# Mutational analysis of a minibinder against a DUF1877 family protein

The target was a DUF1877 family protein from Actinomycetes.

Target sequence: MGLQYAYFTAEDDEAAAAAFALGAWPPPTFPTEEIGLTEDVRLDDLADLESLLTGRSAQVITADPRCYAKIVTEFDEDAGVDLCGIMAVTDTFIQALAAADLSTLRKMSHGYYGYDYYVGALRALAAVAQHAVARGHRMYCFWVV

Starting binder sequence: MRRKRNRAYASQLMKQIAEAFLKILKKILKKAEKNGGKLSPKDQKTIAKLFDKLDIALDEIMSR

Predicted structure:
């Protein structure tokens, strides 16, 4: 029972935060109740994965104010809300993920994690990004302890 | 399982968790200040649980 991550899309930061107010999971009314938890693509991997995918330095990526931007944090034992929060995913990573083909995702799995094993998780992440691009949404990471 | 080291960014998630911890802790201590400097048994439990969750998060982040 460690840190868990869920990636999802929302129209904007306000919509993402509103989904959080209904509990530790995006509510049924959230437009893209997308994506199961993935332990293999942690939030703290994202800047390095973007660097690998785009060729931009991690220094440039982490200078983006949306890189790891905090949207919400909460803990409410009385309401049964575990320590959790929502962080933004950069718009540049969303675009790069949405455009990545399987060959690229396989290279990312090898290049960052050392194996092909993570291709499935990266494809799921790319699917969330494709959904965001198709709808003009942004992408977010929900985390919980 | 082999994982690429990503220390450059591990601290960002830990910072967010620590900030959340401190925000909640400050609220509880401010309540205690208004109550003669005493923490309720419930608030003592809440603080203990927050420390446990911080420890879990740290272990997960550092075990990568």
């Amino acid at each position: 029972m460690g840190l868990q991550y869920a990636y999802f899309t929302a129209e904007d930061d306000e919509a993402a935060a509103a989904a959080f107010a209904l509990g530790a999971w995006p509510p049924p009314t959230f437009p893209t109740e997308e994506i199961g938890l993935t332990e293999d693509v942690r939030l703290d991997d994202l800047a390095d994965l973007e660097s690998l995918l785009t060729g931009r330095s991690a220094q440039v990526i982490t200078a983006d104010p949306r890189c790891y931007a905090k949207i919400v944090t909460e803990f409410d034992e009385d309401a049964g809300v575990d320590l959790c929060g929502i962080m933004a995913v950069t718009d540049t990573f969303i675009q790069a993920l949405a455009a990545a083909d399987l060959s690229t995702l396989r290279k990312m799995s090898h290049g960052y994690y050392g194996y092909d094993y993570y291709v499935g998780a990266l494809r799921a992440l790319a699917a969330v990004a494709q959904h965001a691009v198709a709808r003009g949404h942004r992408m977010y990471c929900f985390w919980v302890v | 399982m082999r994982r690429k080291r990503n220390r450059a960014y591990a601290s960002q998630l830990m910072k967010q968790i620590a900030e959340a911890f401190l925000k909640i802790l400050k609220k509880i201590l401010k309540k205690a200040e208004k109550n003669g400097g005493k923490l309720s048994p419930k608030d003592q439990k809440t603080i203990a649980k927050l420390f446990d969750k911080l420890d879990i998060a740290l272990d997960e982040i550092m075990s990568r």

All structures and effects reported here were predicted computationally, and none was measured.

## 1. Leu13Trp/Lys49His

As a variant of the starting design, Leu13Trp/Lys49His was predicted to be a weaker binder. In binder helix 1, Leu13 had rested against target Tyr5 and Trp143; in helix 2, Lys49 had formed a salt bridge with target Glu77. The variant could not be placed reliably, so crowding by tryptophan and loss of the charge pair remained conjectures.

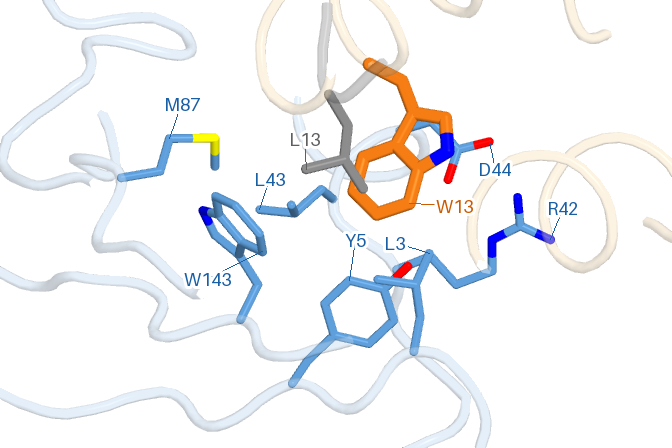
Leu13Trp near target Tyr5 and Trp143, with the old side chain gray, the new one orange and target residues blue. Here and below, any dashes link polar atoms that lie close in one sampled model; the text goes by what most predictions agree on, which may be fewer bonds.

## 2. Gln16Ala/Ala57Gly

The Gln16Ala/Ala57Gly mutations boosted predicted affinity, and this design became the incumbent. Gln16 in helix 1 had hydrogen-bonded to the backbone of target Tyr68 and contacted target Lys70 and Met87, whereas alanine lay against target Trp143. In helix 2, Gly57 only grazed target Leu3 and Val145, which Ala57 had contacted more fully.

Binder Phe21 and Leu50 gained contact with target Leu83, while Ala20 and Leu50 left target Thr73 and Phe75, respectively. Smaller side chains may have let the helices settle differently.

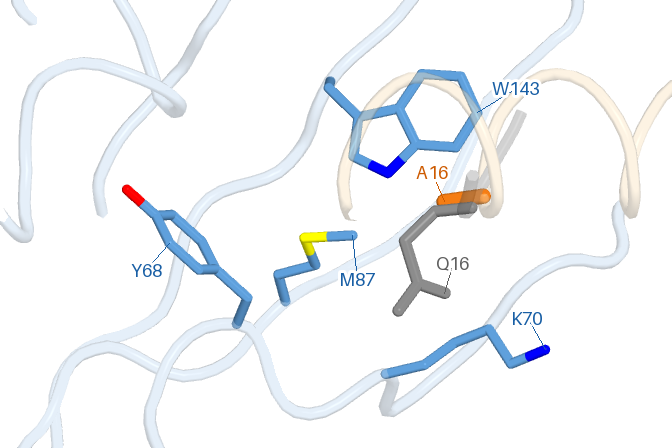
Gln16Ala with target Tyr68, Lys70, Met87 and Trp143.

## 3. Tyr9Phe/Leu50Val

In brief, Tyr9Phe/Leu50Val was predicted to be far worse than the incumbent. Tyr9 in helix 1 had contacted target Ala47, Asp48, Ala58, Thr62 and Tyr68, and Leu50 in helix 2 had met target Leu83. No dependable complex emerged. Valine is shorter and less suited to helices than leucine, a possible cause that could not be separated from removal of the tyrosine hydroxyl.

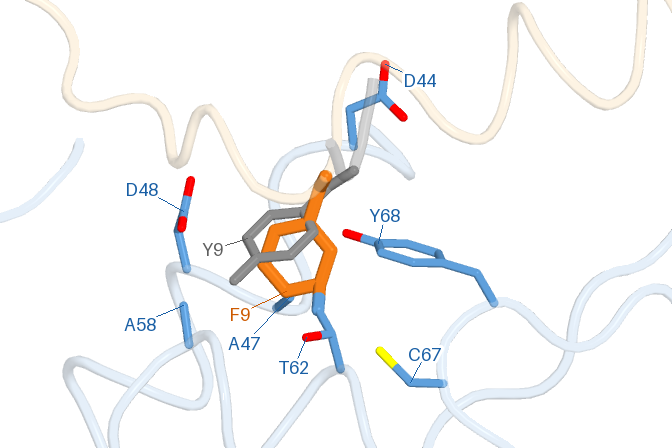
Tyr9Phe with target Ala47, Asp48, Thr62 and Tyr68.

## 4. Lys4Leu/Gln12Ile

With Lys4Leu/Gln12Ile, predicted binding moved in neither direction appreciably, and the incumbent stayed. Lys4 in the binder's N-terminal loop had only brushed target Tyr112, and leucine found no lasting partner. Both glutamine and isoleucine at position 12 lay against target Tyr68, leaving the interface much as before.

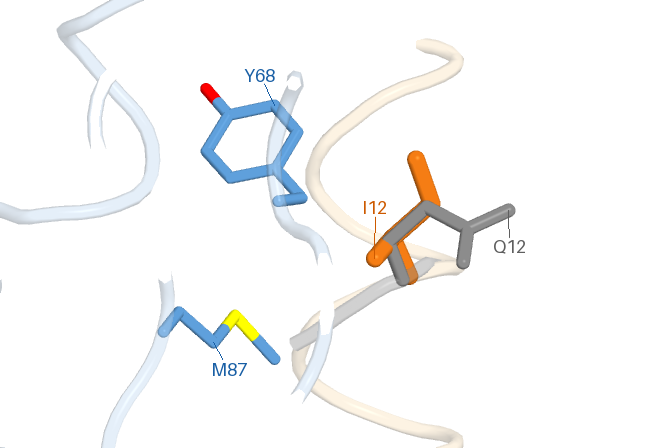
Gln12Ile with target Tyr68 and Met87.

## 5. Lys4Ala/Glu19Pro

For Lys4Ala/Glu19Pro, the predicted outcome was a large loss of affinity. Lys4 had been marginal, but Glu19 had formed a salt bridge with target Lys70. Proline removes that charge and lacks the amide hydrogen needed within a helix. Disruption of helix 1 was therefore plausible, although the variant's placement was too uncertain to interpret.

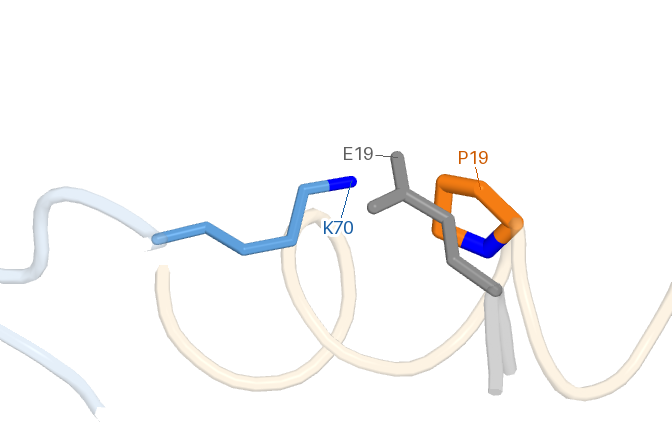
Glu19Pro with target Lys70.

## 6. Arg2Trp/Arg3Asn

Arg2Trp/Arg3Asn was modelled as about as effective a binder as the incumbent and was not retained. Binder position 2 had no persistent contact with either side chain, and Asn3 gave up only a glancing approach to target Gly111 and Tyr112. This end of the loop appeared to contribute little.

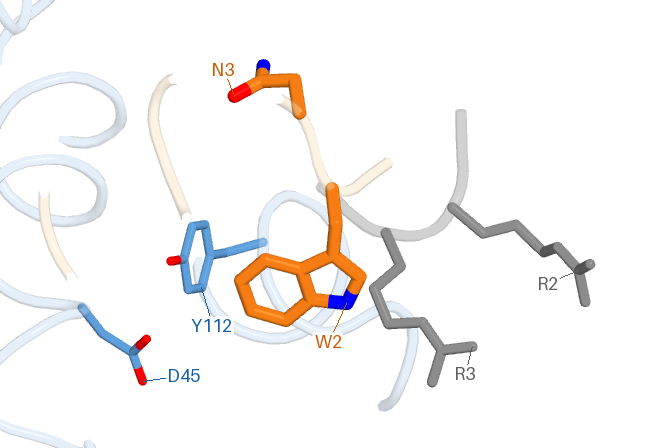
Arg2Trp/Arg3Asn with target Asp45 and Tyr112, the old binder superimposed on the new pose.

## 7. Thr46Ile/Arg64Gln

The Thr46Ile/Arg64Gln mutations raised predicted affinity and were carried forward. In helix 2, isoleucine sat against target Val81, which threonine had scarcely reached. The C-terminal Arg64 had paired with target Asp44 but lay near the like-charged target Arg42; glutamine hydrogen-bonded to that arginine instead. Binder Gln12 also gained a backbone hydrogen bond to target Asp44. Better nonpolar packing, reduced repulsion or both could explain the gain.

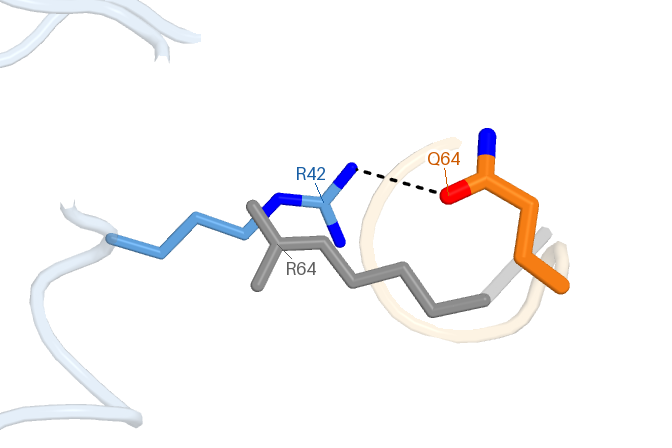
Arg64Gln with target Arg42, the old binder superimposed on the new pose.

## 8. Tyr9Leu/Lys31Arg

In a word, the prediction for Tyr9Leu/Lys31Arg was worse. Tyr9 had hydrogen-bonded to target Asp48 and contacted target Ala47, Ala58 and Thr62, whereas leucine lay against target Asp44 and Tyr68. In helix 1, Arg31 formed a salt bridge with target Glu77, where Lys31 had lacked a stable partner. The loss could not be assigned to either mutation alone.

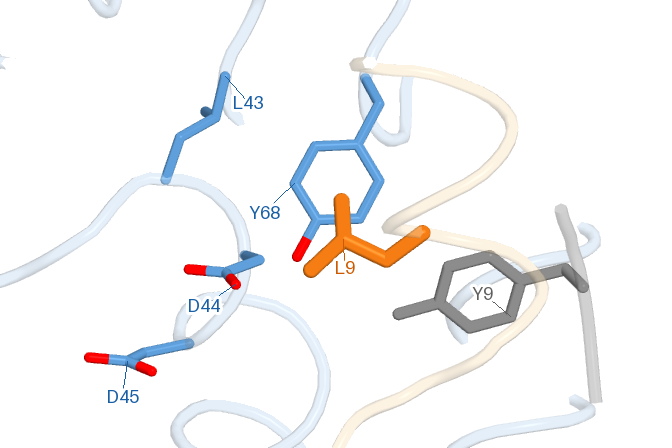
Tyr9Leu with target Asp44 and Tyr68, the old binder superimposed on the new pose.

## 9. Tyr9Leu/Ile24Lys

With Tyr9Leu/Ile24Lys, predicted binding moved upward, giving a new incumbent. Leu9 lacked tyrosine's hydrogen bond but contacted target Ala47, Thr62 and Tyr68. In helix 1, Ile24 had leaned on target Phe75, whereas lysine hydrogen-bonded to the backbone of target Gly80 and Asp82. Binder Leu13 exchanged target Leu3 for Asp44, to which binder Ser11 and Gln12 lost their hydrogen bonds.

Because design 8 shared Tyr9Leu, the difference lay in the accompanying mutations. Lysine's long, amine-tipped side chain probably suited the carbonyls of this target loop.

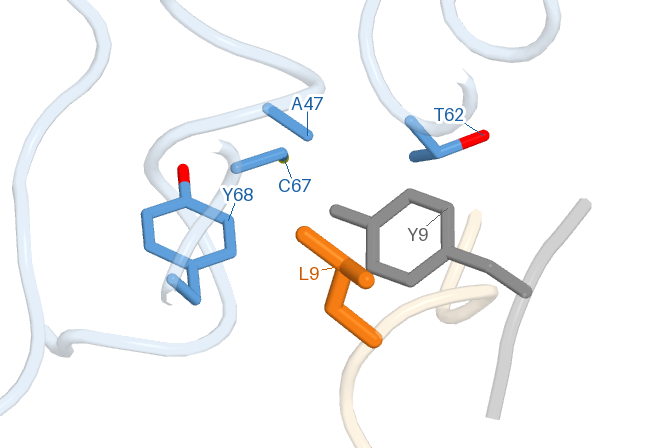
Tyr9Leu with target Ala47, Thr62 and Tyr68, the old binder superimposed on the new pose.

## 10. Lys23Phe/Gln64Tyr

The computed outcome for Lys23Phe/Gln64Tyr was a large loss of affinity. Lys23 in helix 1 had hydrogen-bonded to the backbone of target Thr73, while phenylalanine lay against target Glu74 and Asp76. Binder position 64 only skimmed target Arg42, both before and after. Replacing a charged donor with a nonpolar ring beside acidic residues was a likely cost.

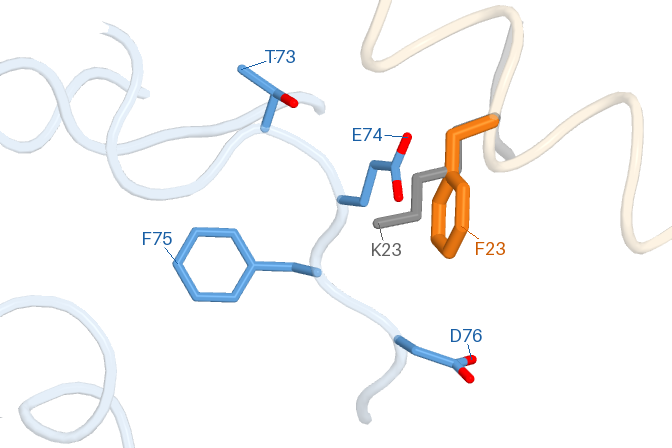
Lys23Phe with target Thr73, Glu74 and Asp76.

## 11. Ala16Ile/Ala20Met

As a variant of the incumbent, Ala16Ile/Ala20Met was predicted to be a far weaker binder. The two helix 1 alanines had contacted target Trp143 and Leu83, respectively. Isoleucine added target Lys70 and Met87, and methionine added target Thr73, Cys84 and Trp143. However, binder Leu13 lost target Leu43, binder Phe21 lost target Leu83, and binder Lys24 lost its bond to target Asp82. The added bulk may have displaced neighbouring side chains.

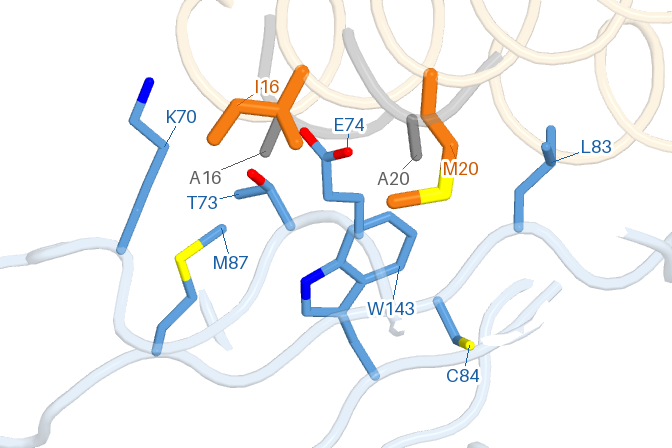
Ala16Ile/Ala20Met with target Lys70, Leu83, Met87 and Trp143.

## 12. Arg2Pro/Glu60Asp

The Arg2Pro/Glu60Asp mutations enhanced predicted affinity and entered the incumbent. Binder position 2 still had no lasting contact. In helix 2, Asp60 preserved glutamate's packing against target Gly2 and Leu3 and its hydrogen bond to the latter's backbone, while a salt bridge replaced a backbone hydrogen bond to target Arg42. Binder Arg7 also gained a salt bridge with target Asp44. The shorter acid may have positioned its charge more favorably.

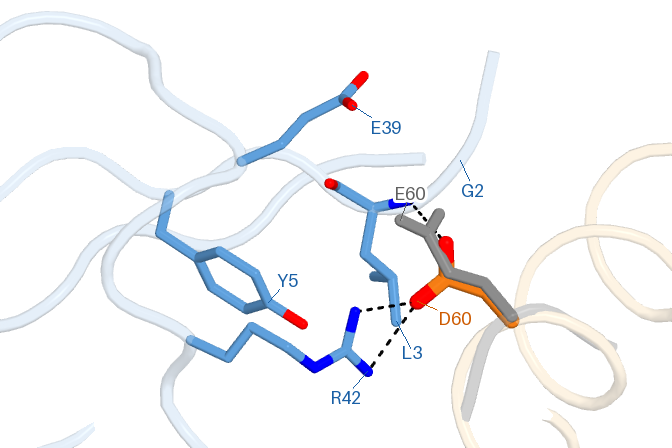
Glu60Asp with target Gly2, Leu3 and Arg42.

## 13. Ile56Pro/Gly57Gln

Put briefly, Ile56Pro/Gly57Gln was predicted to be much worse. Ile56 had rested on target Val145, whereas proline hardly reached target Met1. Unlike glycine, Gln57 pressed against target Gly2, Leu3 and Val145 and hydrogen-bonded to the Leu3 backbone, but binder Arg7 lost target Asp44. Proline may have distorted helix 2, or glutamine may have overfilled a close approach.

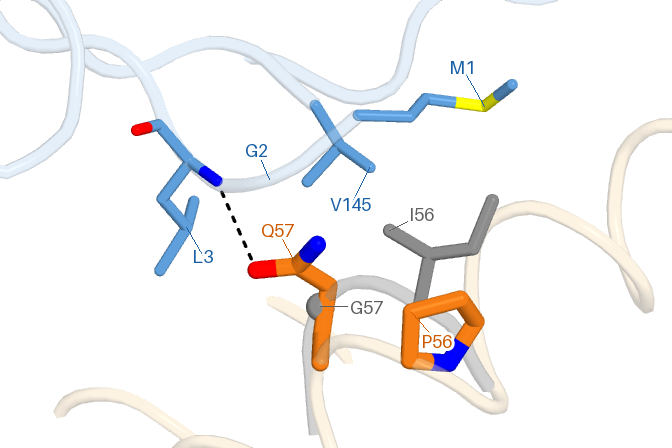
Ile56Pro/Gly57Gln with target Met1, Gly2, Leu3 and Val145.

## 14. Arg7Tyr/Gln12Ile

With Arg7Tyr/Gln12Ile, predicted binding moved downward. Arg7 in the binder loop had formed salt bridges with target Asp44 and Asp45, while tyrosine held no consistent contact. Ile12 met target Tyr68 more fully than glutamine had. Since Gln12Ile had been tolerated in design 4, loss of the arginine seemed the likelier cause, even though binder Arg5 took over pairing with target Asp44.

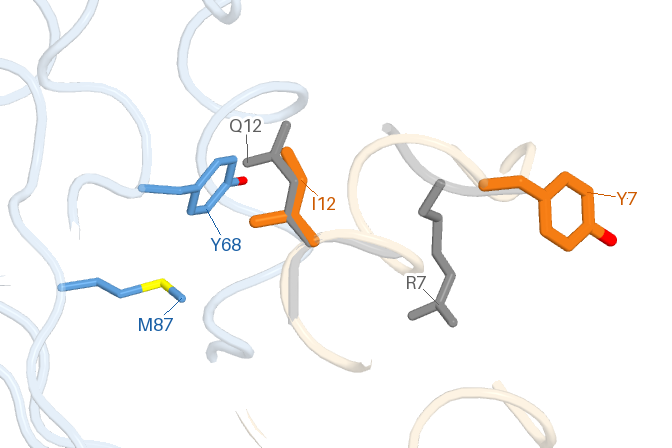
Arg7Tyr/Gln12Ile with target Tyr68 and Met87, the old binder superimposed on the new pose.

## 15. Ile46Thr/Leu50Ala

For Ile46Thr/Leu50Ala, the prediction was a severe loss of affinity. Leu50 had lain against target Val81, with Ile46 at the edge of contact. The variant yielded no trustworthy binding arrangement. Together with design 3, this suggested a need for leucine's nonpolar reach at position 50, although neither design changed it alone.

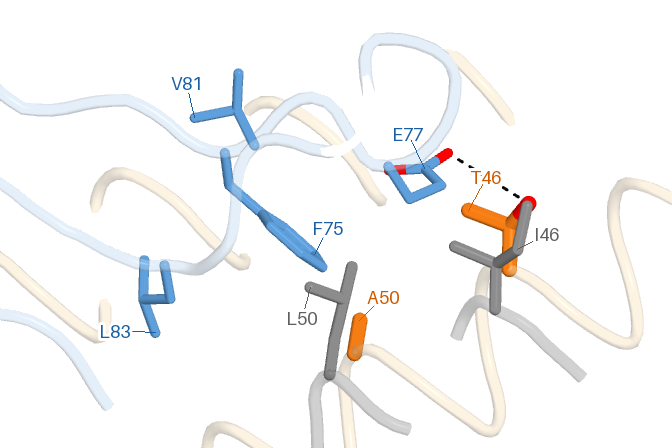
Ile46Thr/Leu50Ala with target Phe75, Val81 and Leu83.

## 16. Ala8Gln/Lys24His

Relative to the incumbent, Ala8Gln/Lys24His was modelled as a much weaker binder. Ala8 in the binder loop had made a backbone hydrogen bond to target Asp48, whereas glutamine merely brushed target Thr62. His24 kept lysine's bond to the backbone of target Asp82 but not Gly80, and binder Arg7 lost its salt bridge with target Asp44. Anchoring may thus have suffered at two separate sites.

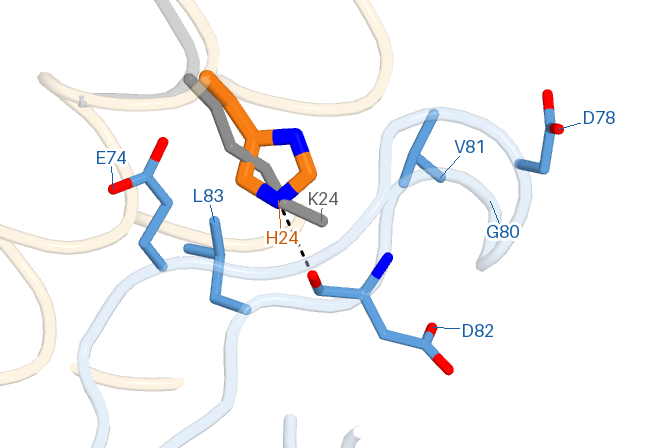
Lys24His with target Gly80, Val81 and Asp82.

## Final design and target preferences

Design 12 was the best overall, with a confidently modelled interface and far better predicted binding than the start. It carried Arg2Pro/Tyr9Leu/Gln16Ala/Ile24Lys/Thr46Ile/Ala57Gly/Glu60Asp/Arg64Gln.

Final binder sequence: MPRKRNRALASQLMKAIAEAFLKKLKKILKKAEKNGGKLSPKDQKIIAKLFDKLDIGLDDIMSQ

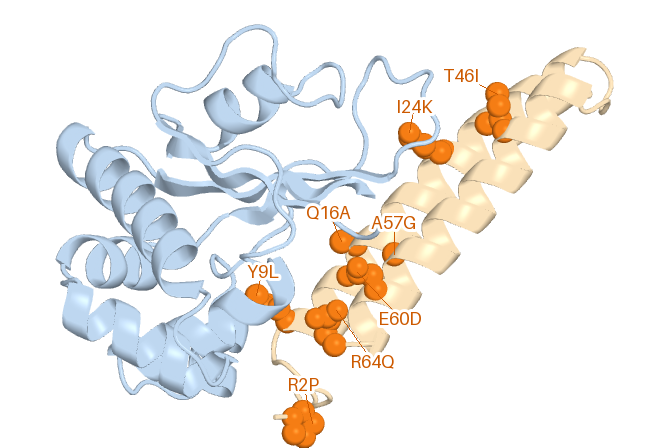
The final complex, with the target pale blue, the binder pale orange and side chains differing from the start as orange spheres.

The predictions favored a nonpolar binder face: Leu9 against target Ala47 and Tyr68, Leu13 and Ile17 against target Trp143, Phe21 against target Leu83, Leu50 against target Val81, Ile56 against target Val145, and Ile61 against target Leu3. Small residues were preferred at binder positions 16, 20 and 57.

Around this core, they favored complementary polar groups. Binder Arg7 and Lys53 paired with target aspartates, Lys24 bonded to the backbone of target Gly80 and Asp82, and binder Glu19 and Asp60 paired with target Lys70 and Arg42, respectively. Neutral glutamine suited position 64, while positions 2 to 4 appeared permissive.

With the caveat that mutations were always paired, the predictions disfavored proline within the helices, extra bulk at binder positions 13, 16, 20 and 57, shorter side chains at 50, and aromatic replacements for the basic residues at 7, 23 and 24.